The target was the riboflavin biosynthesis protein RibT from Sinobaca.

Target sequence: MFMKFKPAQRKIAMGLLSYTPEEKSIKLLLETVQKYETESSWELFLWKEKEDIVGVIGIVNETENTVRLQHLCINPSYRGEGLGRKMVEVMQQRLQKNMVPSDAVKSFLESCQQEETQST

Starting minibinder sequence: GPLSFLRRFLKANFGEPGEELIRAAERGDKEALEELKALAKIDPDEPAFRIILYLFKKHGFKPQ

Folding the sequences together gives this model.
């Protein structure tokens, strides 16, 4: 279940974002979180399972009809259960926009496409 | 000691980037010290961050 990122959640958000290869330093993580706080086109959402925040999805609104998927990060303990695909699907239903991947998340989407190609 | 607690806290919350930051700050790296101070301000209610800010106030975050 998604909840909109709030500044009180910076510690948790930074921890989840630190799993992305592009966020290699605390300086870069602080800069990224600042973008989500200050740039209106950048929106960050947290995914909650019961009492735990276990994932983040970050989007950038590029046009009225297009959003870019900028971050998709999941607590390692919750990986391999289809949560990333579920987060993308729920966010796409909420936004009703064409979602395009950034380079950072492209390999994840290719993994999902490979699994779909192999389905029956 | 408090430094070992802080290292464990930063690794648990921010992974290797967090652990490397505090170790660089312990060595006196000036950029790392400024980054660590900025990080500690993101959650003023976090006890570990309060300890970090206290150490800056007393001795510029120098180990005893």
């Amino acid at each position: 279940m998604f909840m909109k990122f709030k500044p009180a959640q910076r510690k948790i958000a930074m921890g989840l974002l630190s799993y992305t290869p592009e966020e290699k330093s605390i300086k870069l993580l602080l800069e990224t979180v600042q973008k989500y706080e200050t740039e209106s086109s950048w929106e960050l959402f947290l995914w909650k399972e019961k009492e735990d925040i276990v994932g983040v999805i970050g989007i950038v609104n590029e046009t009225e009809n297009t959003v870019r998927l900028q971050h998709l990060c999941i607590n390692p303990s919750y990986r391999g259960e289809g949560l990333g695909r579920k987060m993308v699907e729920v966010m796409q239903q909420r936004l009703q926009k064409n979602m395009v991947p950034s380079d950072a998340v492209k390999s994840f989407l290719e993994s999902c496409q490979q699994e779909e190609t192999q389905s029956t | 000691g408090p430094l070992s607690f802080l290292r464990r806290f930063l690794k648990a919350n921010f992974g290797e980037p967090g652990e490397e930051l505090i170790r660089a700050a312990e060595r006196g790296d000036k950029e790392a010290l400024e980054e660590l101070k900025a990080l500690a301000k993101i959650d003023p209610d976090e006890p570990a961050f309060r300890i970090i800010l206290y150490l800056f106030k007393k001795h510029g975050f120098k180990p005893q």

Every structure, and every gain, loss or lack of change in binding, was computed rather than measured.

## Trial 1

The substitutions p.Glu31Arg/p.Glu46Arg made the starting design a poorer predicted binder. Both reversed a negative charge, in helix 3 and a loop respectively, but neither design could be placed reliably on RibT, so no contact explained the loss.

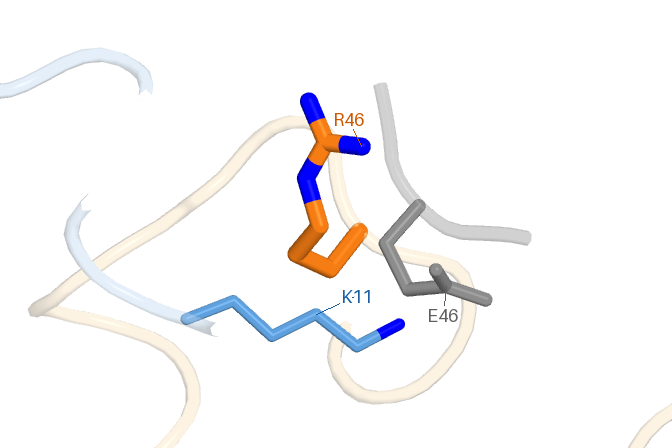
Binder p.Glu46Arg beside target Lys11, with the old side chain gray, the new one orange and the target residue blue. The close-ups each come from a single predicted structure, whose polar contacts are dashed; some don't hold up in repeat predictions, and the text doesn't count them.

## Trial 2

With p.Leu21Val/p.Ile42Tyr, computed binding went down. Helix 2 received a shorter side chain and helix 3 a bulky aromatic one. The binding mode remained uncertain, as did the cause.

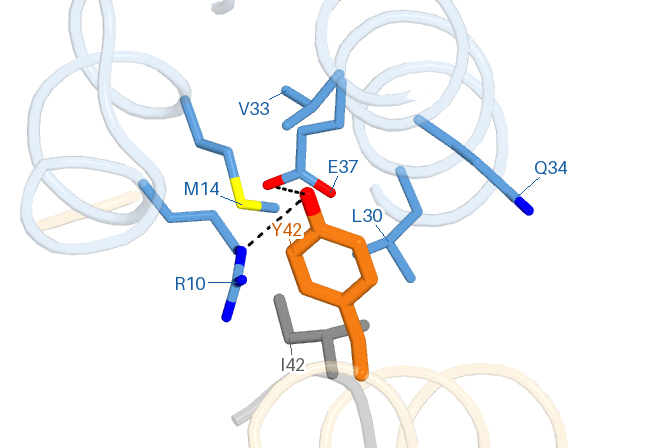
Binder p.Ile42Tyr near target Arg10, Met14, Leu30, Val33, Gln34 and Glu37, with the old binder superposed on the new pose.

## Trial 3

The combination p.Pro17Phe/p.Glu35Asp/p.Asp43Arg was predicted to diminish binding. An added aromatic ring, a shortened acid and a reversed loop charge yielded no dependable interface to interpret.

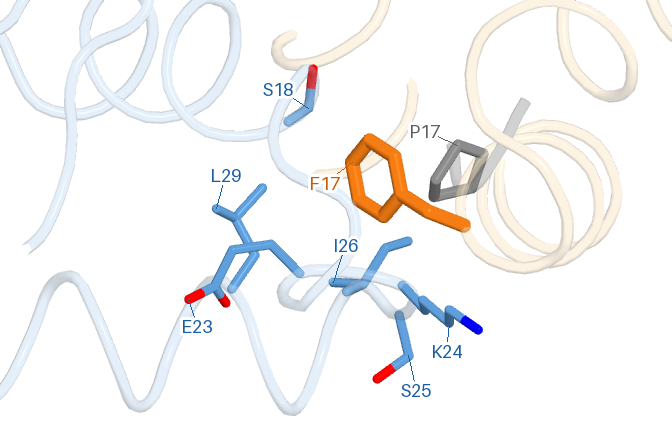
Binder p.Pro17Phe near target Ser18, Glu23, Lys24, Ser25, Ile26 and Leu29.

## Trial 4

Computed binding fell with p.Phe9Val/p.Leu21Gly/p.Glu31Asp/p.Ala38Thr. Lost hydrophobic bulk may have loosened the binder's helices, although there were no trustworthy contacts to consult. The starting design remained the running best.

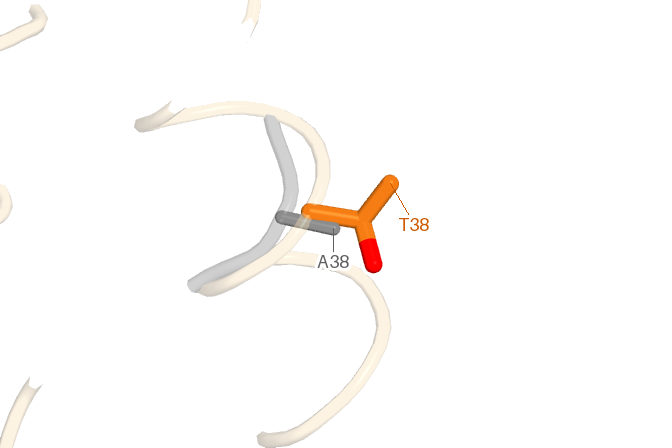
Binder p.Ala38Thr, with the old binder superposed on the new pose and no target residue close enough to draw.

## Trial 5

The single substitution p.Glu35Gln gave a better predicted binder, which became the running best. A well-defined complex appeared, in which Gln35 of helix 3 lay against target Lys27 and hydrogen-bonded to its backbone. A neutral amide, able both to donate and to accept hydrogen bonds, plausibly suited this site better than a carboxylate.

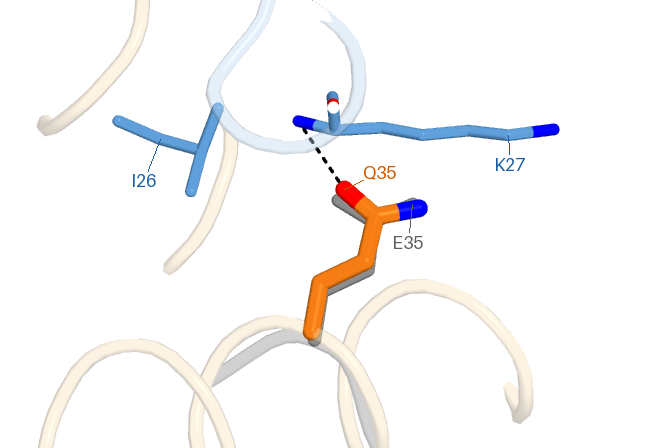
Binder p.Glu35Gln beside target Ile26 and Lys27.

## Trial 6

After p.Phe9Trp/p.Ala12Phe, computed binding was essentially unchanged, and the pair was dropped. In helix 1, Trp9 rested on target Lys11, which Phe9 had only grazed, while position 12 made no lasting target contact in either form. The extra aromatic surface brought no evident benefit.

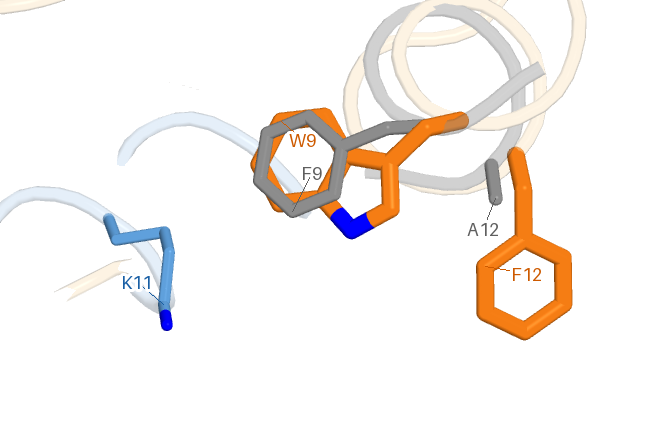
Binder p.Phe9Trp/p.Ala12Phe with target Lys11.

## Trial 7

The set p.Ile42Ala/p.Asp43Leu/p.Tyr54Met was predicted to boost binding and was carried forward. Ile42 had leaned on target Arg10, Lys11 and Met14, whereas Ala42 hydrogen-bonded through its own backbone to Arg10. In the adjoining loop, position 43 traded a salt bridge with target Lys11 for packing against Arg10 and Lys11, whose long aliphatic stems can accommodate leucine. Position 54 stayed outside the interface.

Elsewhere, binder Phe9 and Asn13 settled against target Lys11, and binder Leu39 against target Leu30. This suggested a closer overall fit, although no single substitution could be credited.

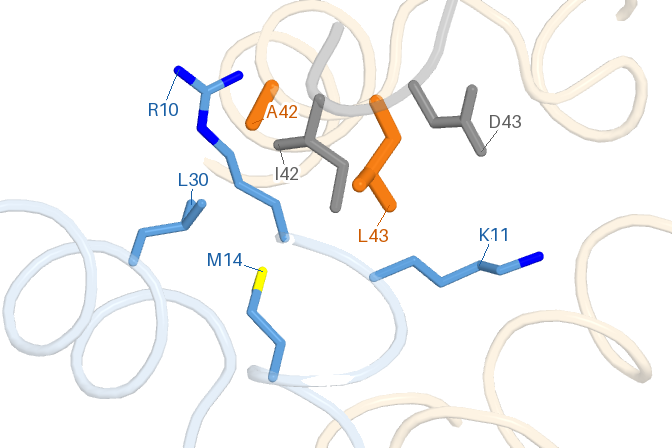
Binder p.Ile42Ala/p.Asp43Leu among target Arg10, Lys11, Met14 and Leu30.

## Trial 8

The variant p.Pro17Met/p.Ala38Phe/p.Ala42Val/p.Glu46Asn was a far poorer predicted binder. Previously, binder Pro17 had met target Lys24 and Ser25, Ala38 had brushed target Leu30, Ala42 had hydrogen-bonded to target Arg10, and Glu46 had formed a salt bridge with target Lys11. The variant had no reliable placement, perhaps because three enlarged side chains crowded the interface.

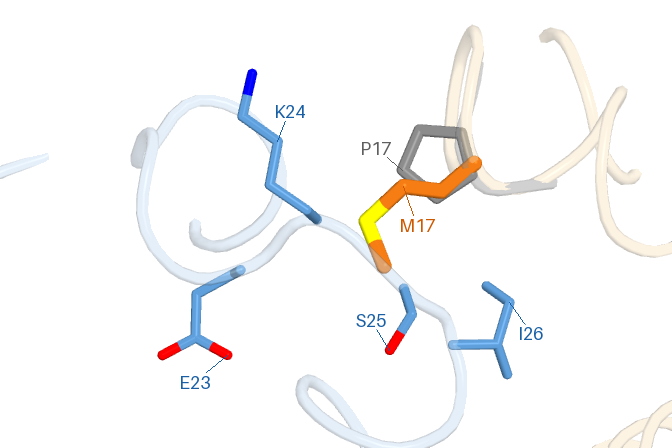
Binder p.Pro17Met, overlaid on the earlier pose, near target Glu23, Lys24, Ser25 and Ile26.

## Trial 9

Computed binding went up with p.Gly1Ser/p.Leu53Tyr, and both were retained. Neither the amino-terminal residue nor position 53 in helix 4 engaged RibT consistently, before or after, so the contacts did not explain the gain.

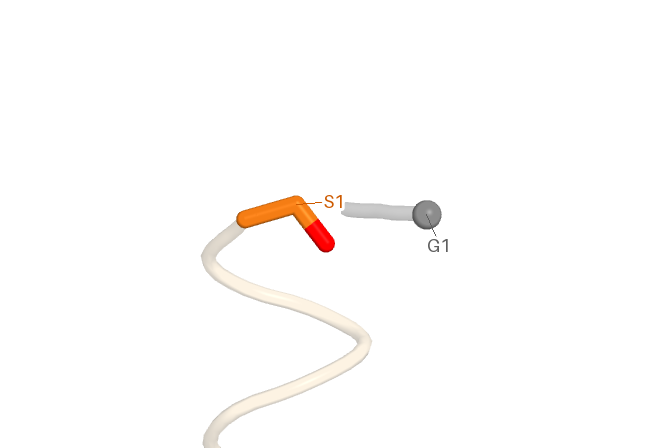
Binder p.Gly1Ser, with the old binder superposed on the new pose and no target residue within drawing range.

## Trial 10

Together, p.Pro17Gln/p.Gly18Ile/p.Leu39Met/p.Glu46Gln sent computed binding sharply down. In the running best, Pro17 lay along target Lys24, Ser25 and Ile26, with Gly18 just reaching that isoleucine. Leu39 nestled among target Met14, Ile26 and Leu30, and Glu46 paired with target Lys11. No well-defined complex survived, possibly because three substitutions converged on the snug packing around target Ile26.

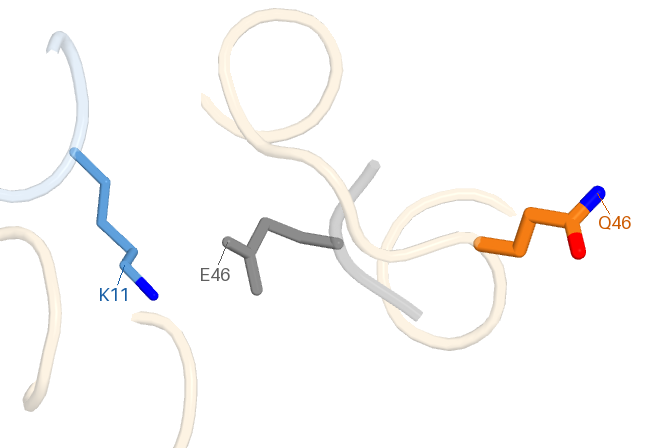
Binder p.Glu46Gln, overlaid on the earlier pose, beside target Lys11.

## Trial 11

On its own, p.Leu39Pro was predicted to diminish binding severely. Leu39 had covered the hydrophobic patch of target Met14, Ile26 and Leu30, and the variant could not be positioned with confidence. Proline offers less nonpolar reach and lacks the backbone amide hydrogen that a helix needs, so both lost packing and distortion of helix 3 may have contributed.

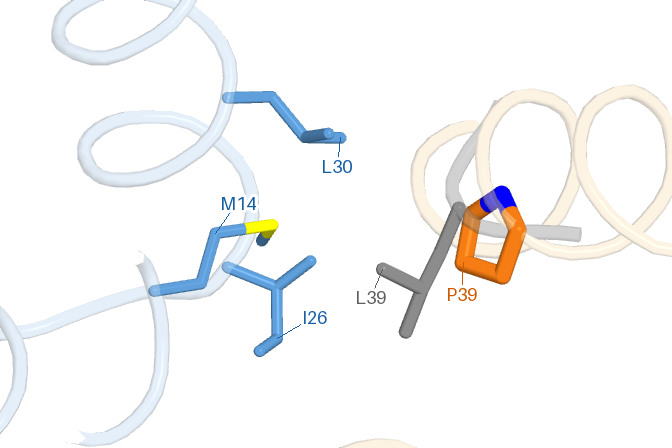
Binder p.Leu39Pro, overlaid on the earlier pose, facing target Met14, Ile26 and Leu30.

## Trial 12

Introducing p.Phe14Met/p.Gly18Met/p.Ala38Leu/p.Ala42Asp produced a much poorer predicted binder, without a settled binding mode. The ring of binder Phe14 had rested on target Met14 and Ile26, while the small Gly18, Ala38 and Ala42 had bordered target Ile26, Leu30 and Arg10, respectively. Loss of the ring, added bulk or the new charge could each have been responsible.

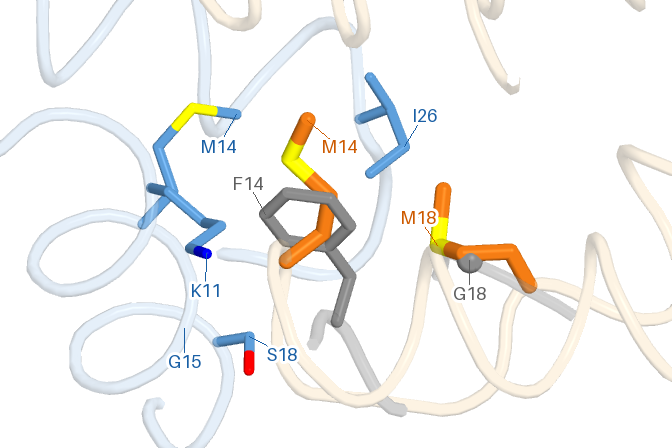
Binder p.Phe14Met/p.Gly18Met, overlaid on the earlier pose, near target Lys11, Met14, Gly15, Ser18 and Ile26.

## Trial 13

With p.Leu21Val/p.Glu31Asp/p.Ala38Glu/p.Ile51Val, computed binding rose, giving a new running best. Val21 kept leucine's contact with target Ile26, which binder Gln35 now also reached. The shorter Asp31 lost a salt bridge to target Lys27, suggesting that this pairing was dispensable. Glu38, like alanine, only skimmed target Leu30, and position 51 remained off the interface. The source of the gain was not isolated, but Val21 and Asp31, both present in earlier rejected variants, were tolerated in this background.

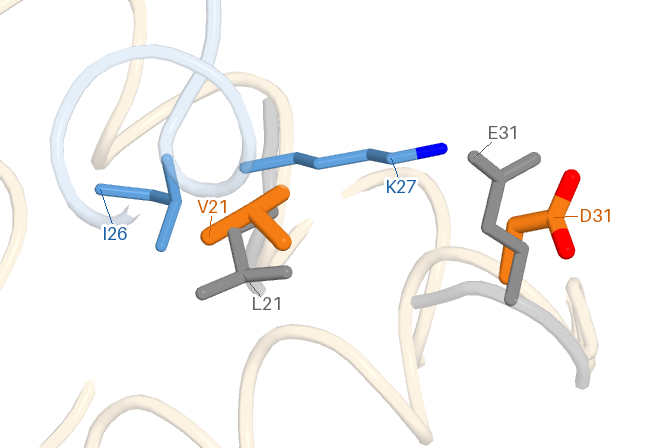
Binder p.Leu21Val/p.Glu31Asp with target Ile26 and Lys27.

## Trial 14

The pair p.Gln35Ser/p.Glu46Gln yielded a better predicted binder and was kept. The compact Ser35 stayed against target Ile26 but gave up the packing and hydrogen bond with target Lys27. Neutral Gln46 lost the salt bridge to target Lys11 and retained only a glancing contact. These losses did not explain the improvement, but implied that neither polar interaction was essential by this stage.

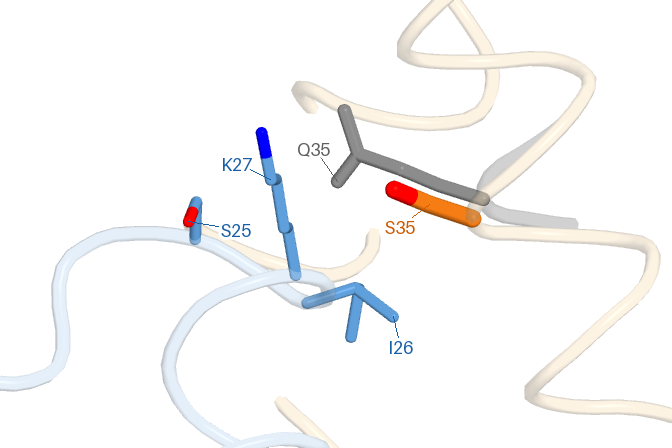
Binder p.Gln35Ser near target Ser25, Ile26 and Lys27.

## Trial 15

Under p.Phe14Asn/p.Ser35Leu, computed binding dropped steeply and the complex became ill-defined. A small polar amide replaced the ring that had covered target Met14 and Ile26, while leucine added bulk where Ser35 had met target Ile26. As in trial 12, removing Phe14 accompanied a large loss, though neither trial changed it alone.

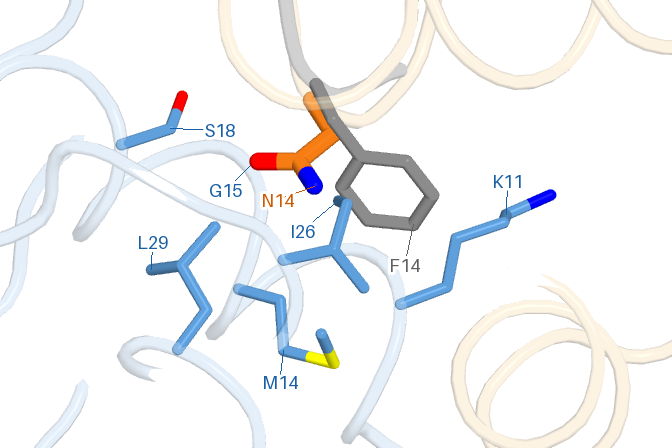
Binder p.Phe14Asn, overlaid on the earlier pose, near target Lys11, Met14, Gly15, Ser18, Ile26 and Leu29.

## Trial 16

The substitutions p.Gln46Glu/p.Met54Glu left computed binding about level and were not adopted. Glu46 recovered its packing and salt bridge with target Lys11, while position 54 still had no persistent partner on RibT. Unless Glu54 masked a benefit, this ion pair added little.

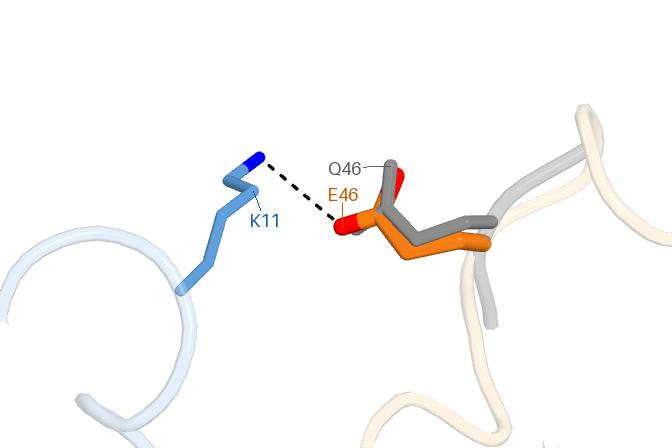
Binder p.Gln46Glu beside target Lys11.

## The resulting design

The overall best design came from trial 14 and also carried the changes of trials 7, 9 and 13, with Ser35 superseding the glutamine of trial 5. It was a far better predicted binder than the starting design, with a confidently modelled interface.

Final sequence: SPLSFLRRFLKANFGEPGEEVIRAAERGDKDALESLKELAKALPDQPAFRVIYMLFKKHGFKPQ

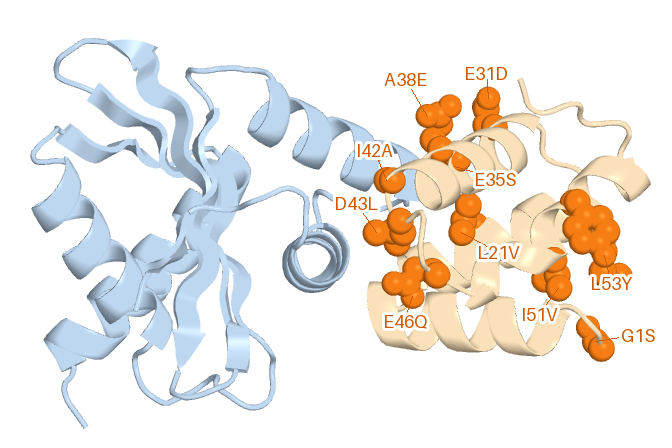
The final complex, with the target pale blue, the binder pale orange and side chains that differ from the start as orange spheres.

The predictions favored a binder that covered target Met14, Ile26 and Leu30 with nonpolar side chains: aromatic Phe14, helix-compatible Leu39 and aliphatic Val21. At the edge of this patch, binder Pro17 met target Lys24 and Ser25, and position 35 fared best with a neutral polar residue. A second site centred on target Arg10 and Lys11, where the binder's small Ala42 offered its backbone to the arginine, Leu43 lay against both residues, and Phe9 and Asn13 adjoined the lysine.

Although this surface of RibT was rich in basic residues, the predictions favored close packing over charge pairing, since salt bridges from binder positions 31, 43 and 46 all disappeared in improved designs. They weighed most directly against proline at binder position 39. Less certainly, because these changes came only in combinations, they disfavored replacing Phe14 or Pro17 and enlarging Gly18 or Ala42.